Engineer: Which surface does this nanobody cover? Its target is the Hypervirulence associated protein TUDOR domain-containing protein from Dikarya.

Target: MPASDSKIEDKHGEPINVGDTVAMKSHGGRQYGEVVDLLTTKEQTDEVGAKNPPKVLYDTQTGHRVWHNPGALVHGTDPTK

Starting nanobody: QVQLQESGGGLVQPGGSLRLSCAASGRILSRYQSSWFRQAPGKEREFVATAIWGSGRTFYADSVQGRFTVSRDNAKNTVYLQMNSLKPEDTAVYYCAIGQPGEYGPSYQYWGQGTQVTVSS

Predicted complex (target, then binder):
């Protein structure tokens, strides 16, 4: 078995990979965009000011690089699905 | 720590071009983003363009789309802003900034001192 057993899955249990489109509700609507990294270690999350790996790092439709917990995300651009 | 220094500003006629550089004195982490801002006299600082380290993605304010191009040279640790078809309205001090990713958007932790661009006949 591959050494990487970490399960990085969206709200519905779908695996999240770099290049996927993910979405989450935000304070003013929704944030969606392309996953650019999976932050699985404390060193990685510390680097971006986040806590408690894992985090999903993605680039939003508004040109912002953000991070969120995998379980808060859904695949696609509509976070209500 | 990262220190940023802009250069390449100056006086140019309308329709002209300038290329701004932003040299970083420290390592820019690949998860961070580089952005250009500008501030004209009596106005608030406004967003111009972003280059996202690591992915090569770029994003532009509507007012400069199609005229400005942001790029990077990782070997020189430098971000560029190519400004074409310059207009008097582009007159401002241009700042380079580096943003740490966050939950809702970047936190711009590092700023240069700015370089003046003046577009006047």
């Amino acid at each position: 078995m591959p050494a990487s057993d970490s399960k990085i899955e969206d709200k519905h249990g779908e695996p999240i990979n770099v290049g996927d489109t993910v979405a989450m509700k935000s304070h003013g609507g929704r944030q969606y965009g392309e996953v650019v990294d999976l932050l699985t270690t404390k060193e990685q999350t510390d680097e971006v000011g986040a806590k408690n790996p894992p985090k999903v790092l993605y680039d939003t439709q508004t040109g912002h690089r953000v991070w969120h917990n995998p379980g808060a995300l859904v695949h696609g651009t509509d976070p209500t699905k | 720590q990262v220190q940023l220094q802009e250069s390449g500003g100056g006086l140019v006629q309308p329709g002209g071009s300038l290329r701004l550089s932003c040299a970083a004195s420290g390592r820019i982490l690949s998860r961070y983003q580089s952005s250009w801002f500008r501030q004209a006299p009596g106005k608030e600082r406004e967003f111009v363009a972003t280059a996202i380290w690591g992915s090569g993605r770029t994003f532009y304010a509507d007012s400069v789309q199609g005229r400005f191009t942001v790029s990077r040279d990782n070997a020189k640790n430098t971000v560029y802003l190519q400004m074409n078809s310059l207009k008097p309205e582009d007159t401002a001090v241009y700042y380079c900034a580096i943003g740490q990713p966050g939950e809702y958007g970047p936190s711009y932790q590092y700023w240069g001192q700015g370089t003046q661009v003046t577009v006047s006949s």

Analyst: It covers several strands, their neighboring loops and part of a helix. Every structure and binding change here is a computer prediction, not a measurement. Numbering runs sequentially along each chain, without an antibody scheme.

Engineer: The first round makes Pro101Asp and Gly102Ile in CDR3. Both original backbones hydrogen-bond to target Trp67, and the proline rests against target Val48, Leu57 and Arg65. What happens?

Analyst: Predicted affinity falls sharply, and no reliable pose emerges. A charge beside hydrophobic residues or bulk replacing glycine could be responsible.

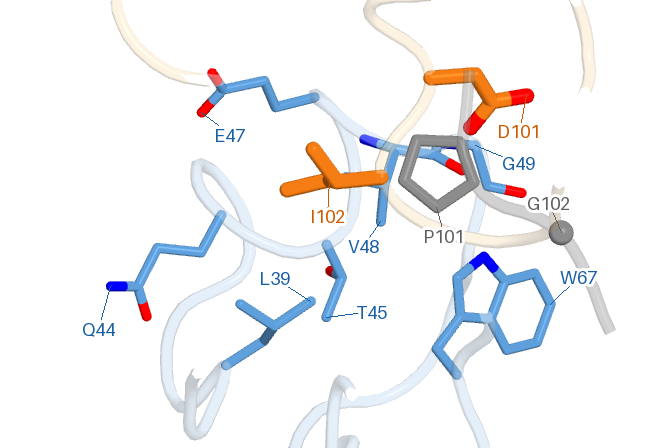
Pro101Asp and Gly102Ile overlaid on the earlier pose, with old side chains gray, new ones orange, and target residues, including Val48 and Trp67, blue. Dashes in these pictures mark polar contacts in a single prediction; the text goes by what most predictions agree on, which may be fewer bonds.

Engineer: What about Trp53Met with Tyr104Glu? The CDR2 tryptophan's backbone bonds to target Arg65, and the CDR3 tyrosine touches and hydrogen-bonds to target His27.

Analyst: Computed binding goes up, making this the working design. Met53 has no stable contact here, while the Glu104 backbone bonds to target His64. These contacts don't clearly explain the gain.

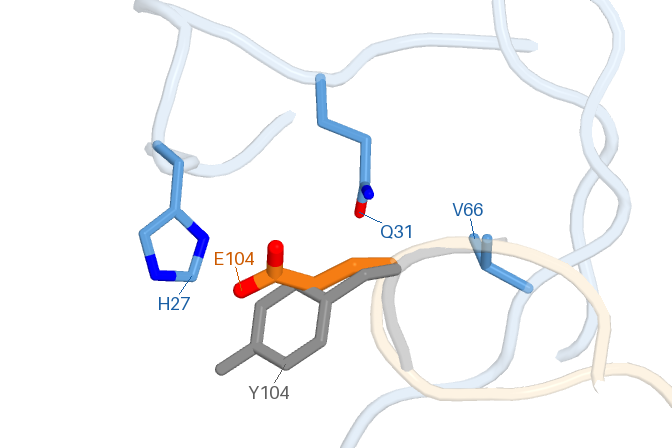
Tyr104Glu near target His27, Gln31 and Val66.

Engineer: And Phe59Tyr with Gly102Asp? The CDR2 phenylalanine lies against target Gln61, Thr62 and Gly63; the glycine pairs with target Trp67.

Analyst: That ranks far lower. Tyr59 touches only target Gly63, and although the Trp67 bond survives, binder Ser30 and Glu104 lose backbone bonds. Either mutation may shift the loops.

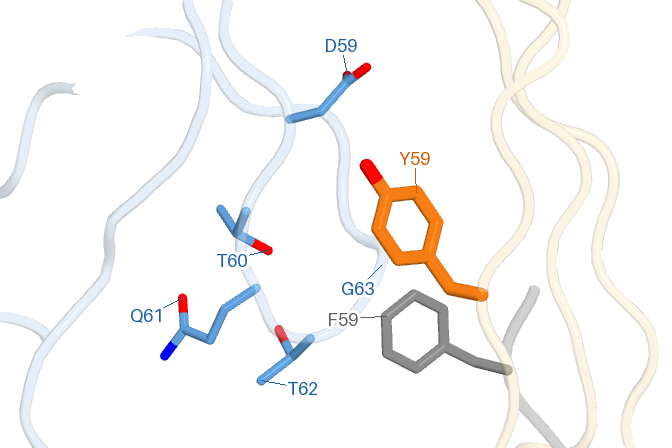
Phe59Tyr beside target Gln61, Thr62 and Gly63.

Engineer: In CDR2, Ile52 touches target Asp59 and Gly63. How does Ile52Phe fare?

Analyst: Predicted affinity rises, and the mutation is kept. The ring also reaches target His64 and Arg65, while binder Arg31 and Tyr32 gain backbone bonds to that arginine. The broader side chain probably fills space and settles CDR1.

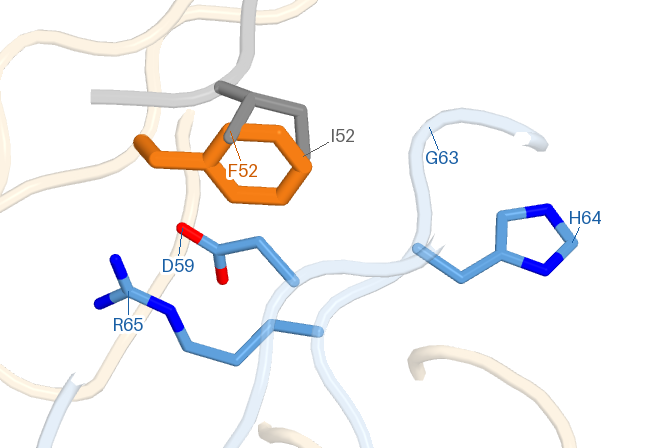
Ile52Phe with target Asp59, Gly63, His64 and Arg65.

Engineer: Next, Phe52Val replaces that ring, and Leu29Tyr changes a CDR1 residue touching target Glu47. What follows?

Analyst: Computed binding goes down steeply. Val52 reaches only target Asp59, Tyr29 finds no lasting partner, and binder Tyr32 and Ser55 each lose a hydrogen bond. This fits a need for bulk at 52, though Leu29Tyr may contribute.

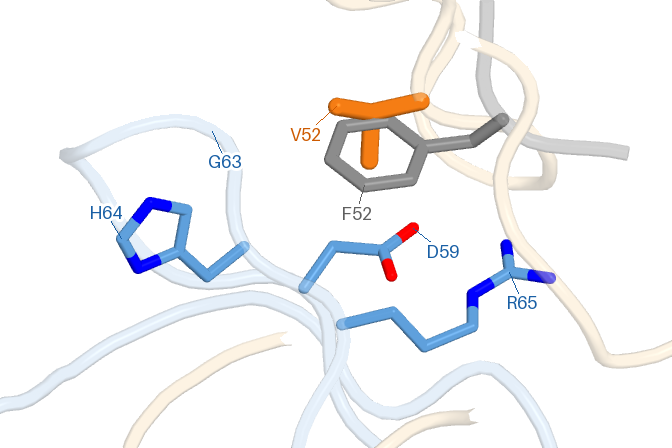
Phe52Val with target Asp59, Gly63, His64 and Arg65.

Engineer: Binder Tyr32 leans on target Glu47 and bonds to its backbone, while its own backbone bonds to target Arg65. What does Tyr32Gln do?

Analyst: Predicted affinity is much lower. Gln32 keeps the Arg65 bond but loses both Glu47 contacts, suggesting that the tyrosine braces CDR1 against the target helix.

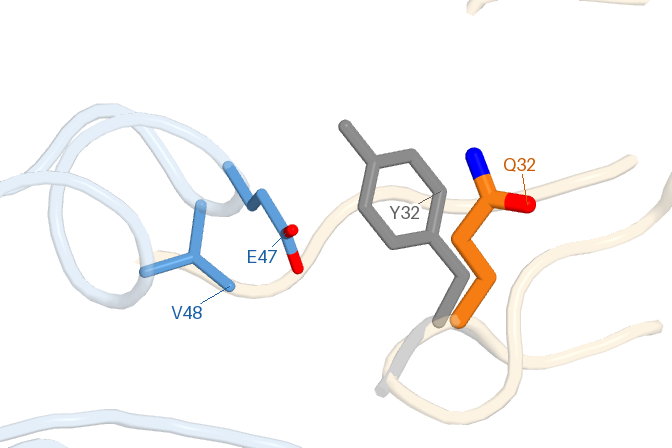
Tyr32Gln near target Glu47 and Val48.

Engineer: In CDR3, Gln100 also bonds to the target's Glu47 backbone and touches its Val48. What about Gln100Lys?

Analyst: It is predicted to be harmless but no improvement, so it isn't kept. Lysine loses the bond, and binder Tyr32 loses its Glu47 packing. Lysine's hydrocarbon stem still meets Val48, which may suffice.

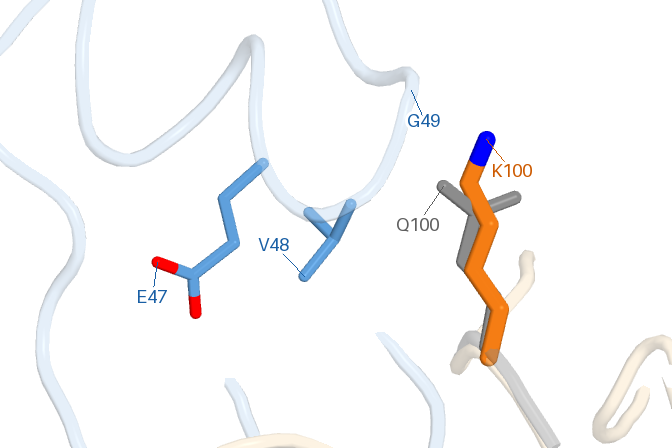
Gln100Lys beside target Glu47, Val48 and Gly49.

Engineer: Leu29Val and Tyr32His change two residues lying against target Glu47. How do they compare?

Analyst: The pair ranks lower. Val29 keeps that contact, but His32 retains only its backbone bond to target Arg65. Binder Arg27 gains a salt bridge to Glu47, while binder Gln100 loses its bond there. Removing the tyrosine is again a plausible cause.

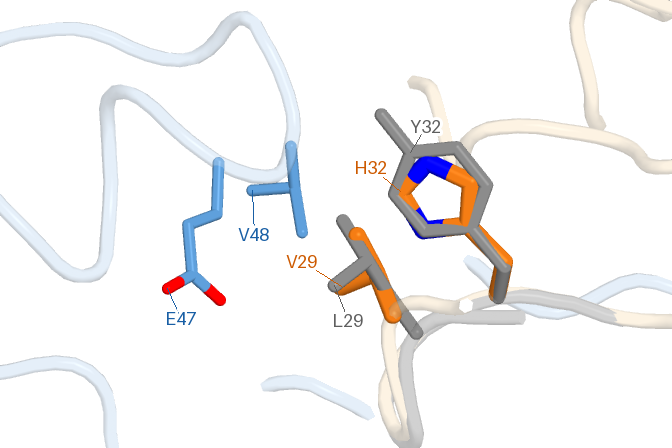
Leu29Val and Tyr32His near target Glu47 and Val48.

Engineer: And Arg31Leu with Phe59Met? The CDR1 arginine forms salt bridges with target Asp37 and Glu47 and touches target Leu39, Gln44, Val48 and Leu57. The phenylalanine meets target Thr62 and Gly63.

Analyst: Predicted affinity falls. Leu31 keeps some packing but neither salt bridge, and Met59 meets target Gln61 and Gly63. The acidic patch probably favors a positive charge, though this round doesn't isolate that.

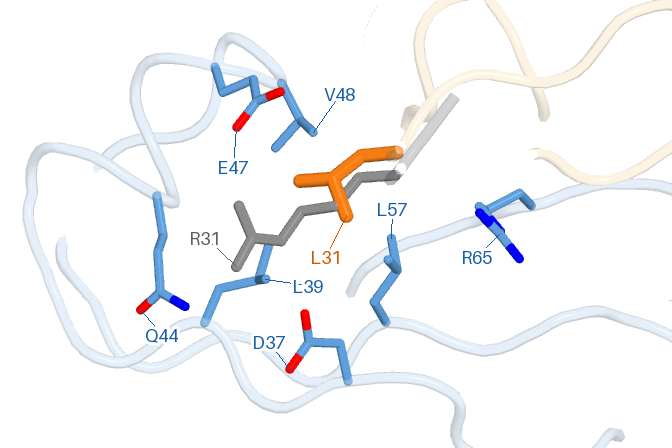
Arg31Leu among target Asp37, Glu47, Val48 and Leu57.

Engineer: Gln33 in CDR1 hydrogen-bonds to the backbones of target Gly63 and Arg65. What comes of Gln33Gly?

Analyst: It is predicted to be very harmful. Glycine holds no steady contact, and binder Ser30 and Tyr32 lose their Arg65 bonds, although CDR3 gains bonds. The glutamine's amide likely anchors its whole loop.

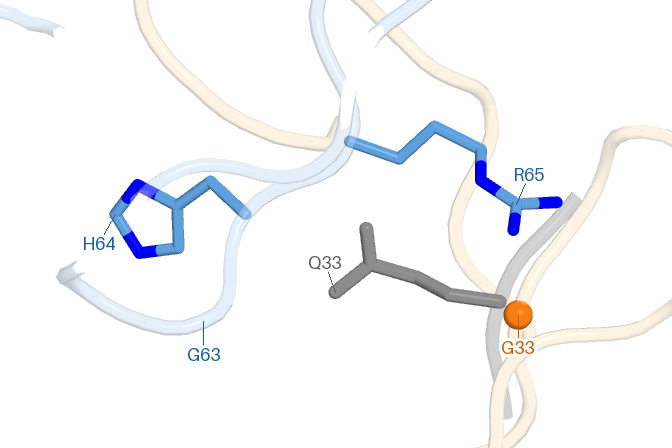
Gln33Gly beside target Gly63, His64 and Arg65.

Engineer: Gln33Thr changes the same glutamine, while Pro101Tyr replaces the proline against target Val48, Leu57 and Arg65. What is the result?

Analyst: It ranks far lower, with no trustworthy pose to read. Threonine may be too short to reach the target backbone, and tyrosine too large for the proline's place.

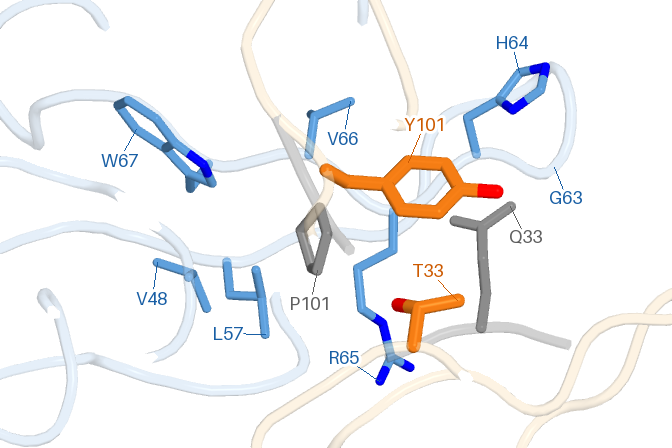
Gln33Thr and Pro101Tyr with target Val48, Leu57, Gly63 and Arg65.

Engineer: What about Gly102Asp with Gly105Asp? The first glycine pairs with target Trp67; the second only grazes target His64, Arg65 and Val66.

Analyst: Computed binding goes down. Asp102 keeps the backbone pairing, and Asp105 touches and hydrogen-bonds to His64, so the contacts don't explain it. CDR3 may need glycine's freedom to bend.

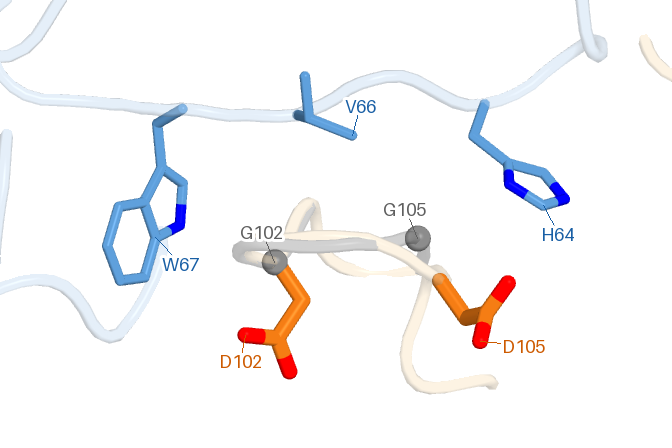
Gly102Asp and Gly105Asp near target His64, Val66 and Trp67.

Engineer: Gly102Arg changes that Trp67 partner again, alongside Thr50Tyr in CDR2, where threonine just brushes target Gly63. How does that go?

Analyst: Predicted affinity is far lower. Tyr50 lies against target Gly63 and His64, and Arg102 keeps the pairing, but binder Tyr32, Ser55 and Glu104 lose hydrogen bonds. Bulk at either site may displace neighbors.

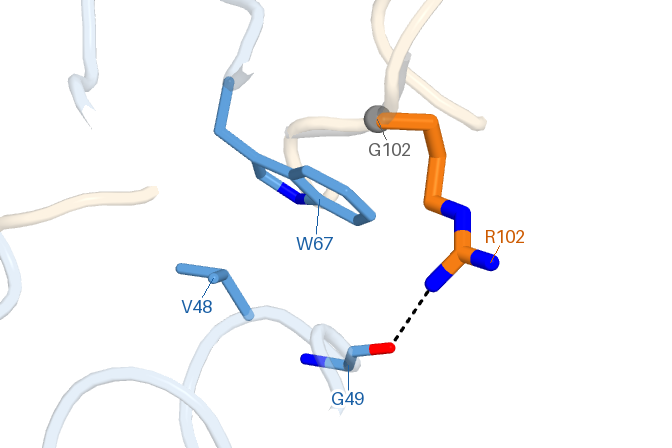
Gly102Arg with target Val48, Gly49 and Trp67.

Engineer: In CDR2, Ser55 hydrogen-bonds to target Asp59, and Gly56 has no consistent partner. What do Ser55Thr and Gly56Asp do?

Analyst: The pair ranks higher and joins the working design. Thr55 trades the bond for contact with target Val36, Asp56 stays free of the target, and binder Arg57 now sits near target Arg65. Threonine's methyl may suit the valine, or aspartate may offset the neighboring positive charges.

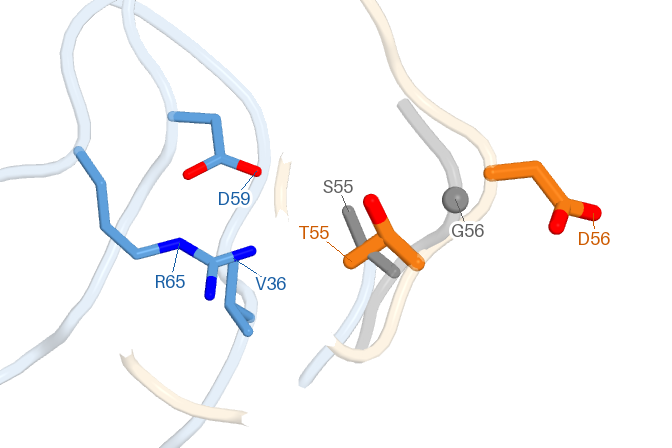
Ser55Thr and Gly56Asp near target Val36, Asp59 and Arg65.

Engineer: Besides sitting near that like charge, binder Arg57 forms salt bridges with target Glu34 and Asp59. What about Arg57Ile?

Analyst: It is predicted to be harmful. Isoleucine merely touches Asp59, so the lost salt bridges apparently outweigh any relief from repulsion.

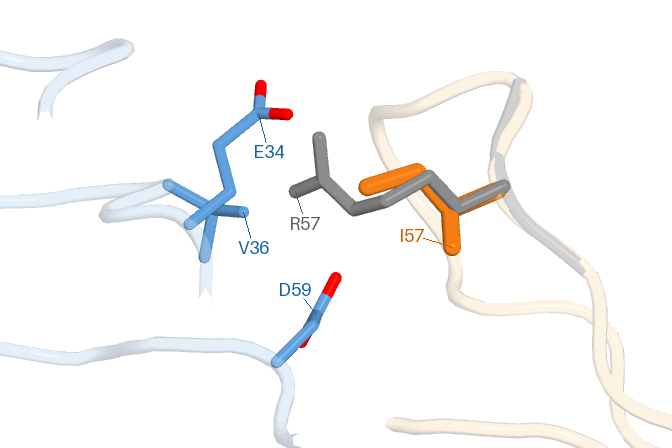
Arg57Ile with target Glu34, Val36 and Asp59.

Engineer: And Pro101Leu alone? The proline still nestles against target Val48, Leu57 and Arg65, its backbone bonded to target Trp67.

Analyst: Predicted affinity falls a long way. Leucine instead touches target His64 and pairs backbones with Arg65, while binder Glu103 loses its bond to target Gln31. Proline's rigid ring probably holds CDR3 in position.

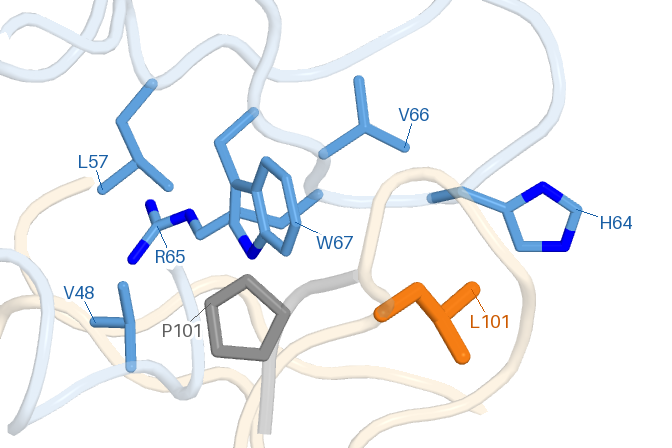
Pro101Leu among target Val48, Leu57, His64, Arg65 and Trp67.

Engineer: Which design comes out best overall?

Analyst: The one carrying Ile52Phe, Trp53Met, Ser55Thr, Gly56Asp and Tyr104Glu. Its predicted affinity is much higher than the starting nanobody's. In its confidently modelled interface, binder Met53 makes a backbone bond to target Arg65, and binder Glu104 also bonds to target His27.

Final sequence: QVQLQESGGGLVQPGGSLRLSCAASGRILSRYQSSWFRQAPGKEREFVATAFMGTDRTFYADSVQGRFTVSRDNAKNTVYLQMNSLKPEDTAVYYCAIGQPGEEGPSYQYWGQGTQVTVSS

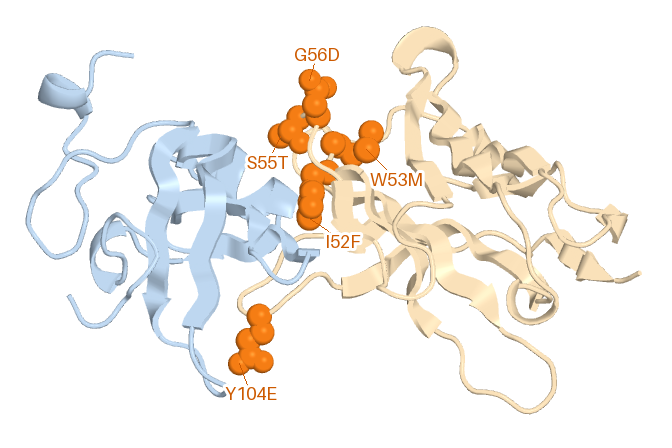
The final complex, with the target pale blue, the binder pale orange and the mutated side chains as orange spheres.

Engineer: So what does this target want from a binder?

Analyst: The predictions favor hydrogen bonds along the target stretch from Gly63 to Trp67, supplied by the amide of binder Gln33 and the backbones of binder Pro101 and Gly102. Around them, they favor arginines at binder positions 31 and 57 facing acidic residues, tyrosine at 32 against the helix, and phenylalanine at 52 for broad packing. Binder Met53 with Glu104, and Thr55 with Asp56, are supported only as pairs, while position 100 tolerates lysine.

They disfavor shrinking binder residues 33 or 52, replacing Tyr32 or Pro101, and removing the salt bridges. Every variant changing binder Gly102 or Phe59 also ranks lower, though always alongside another mutation.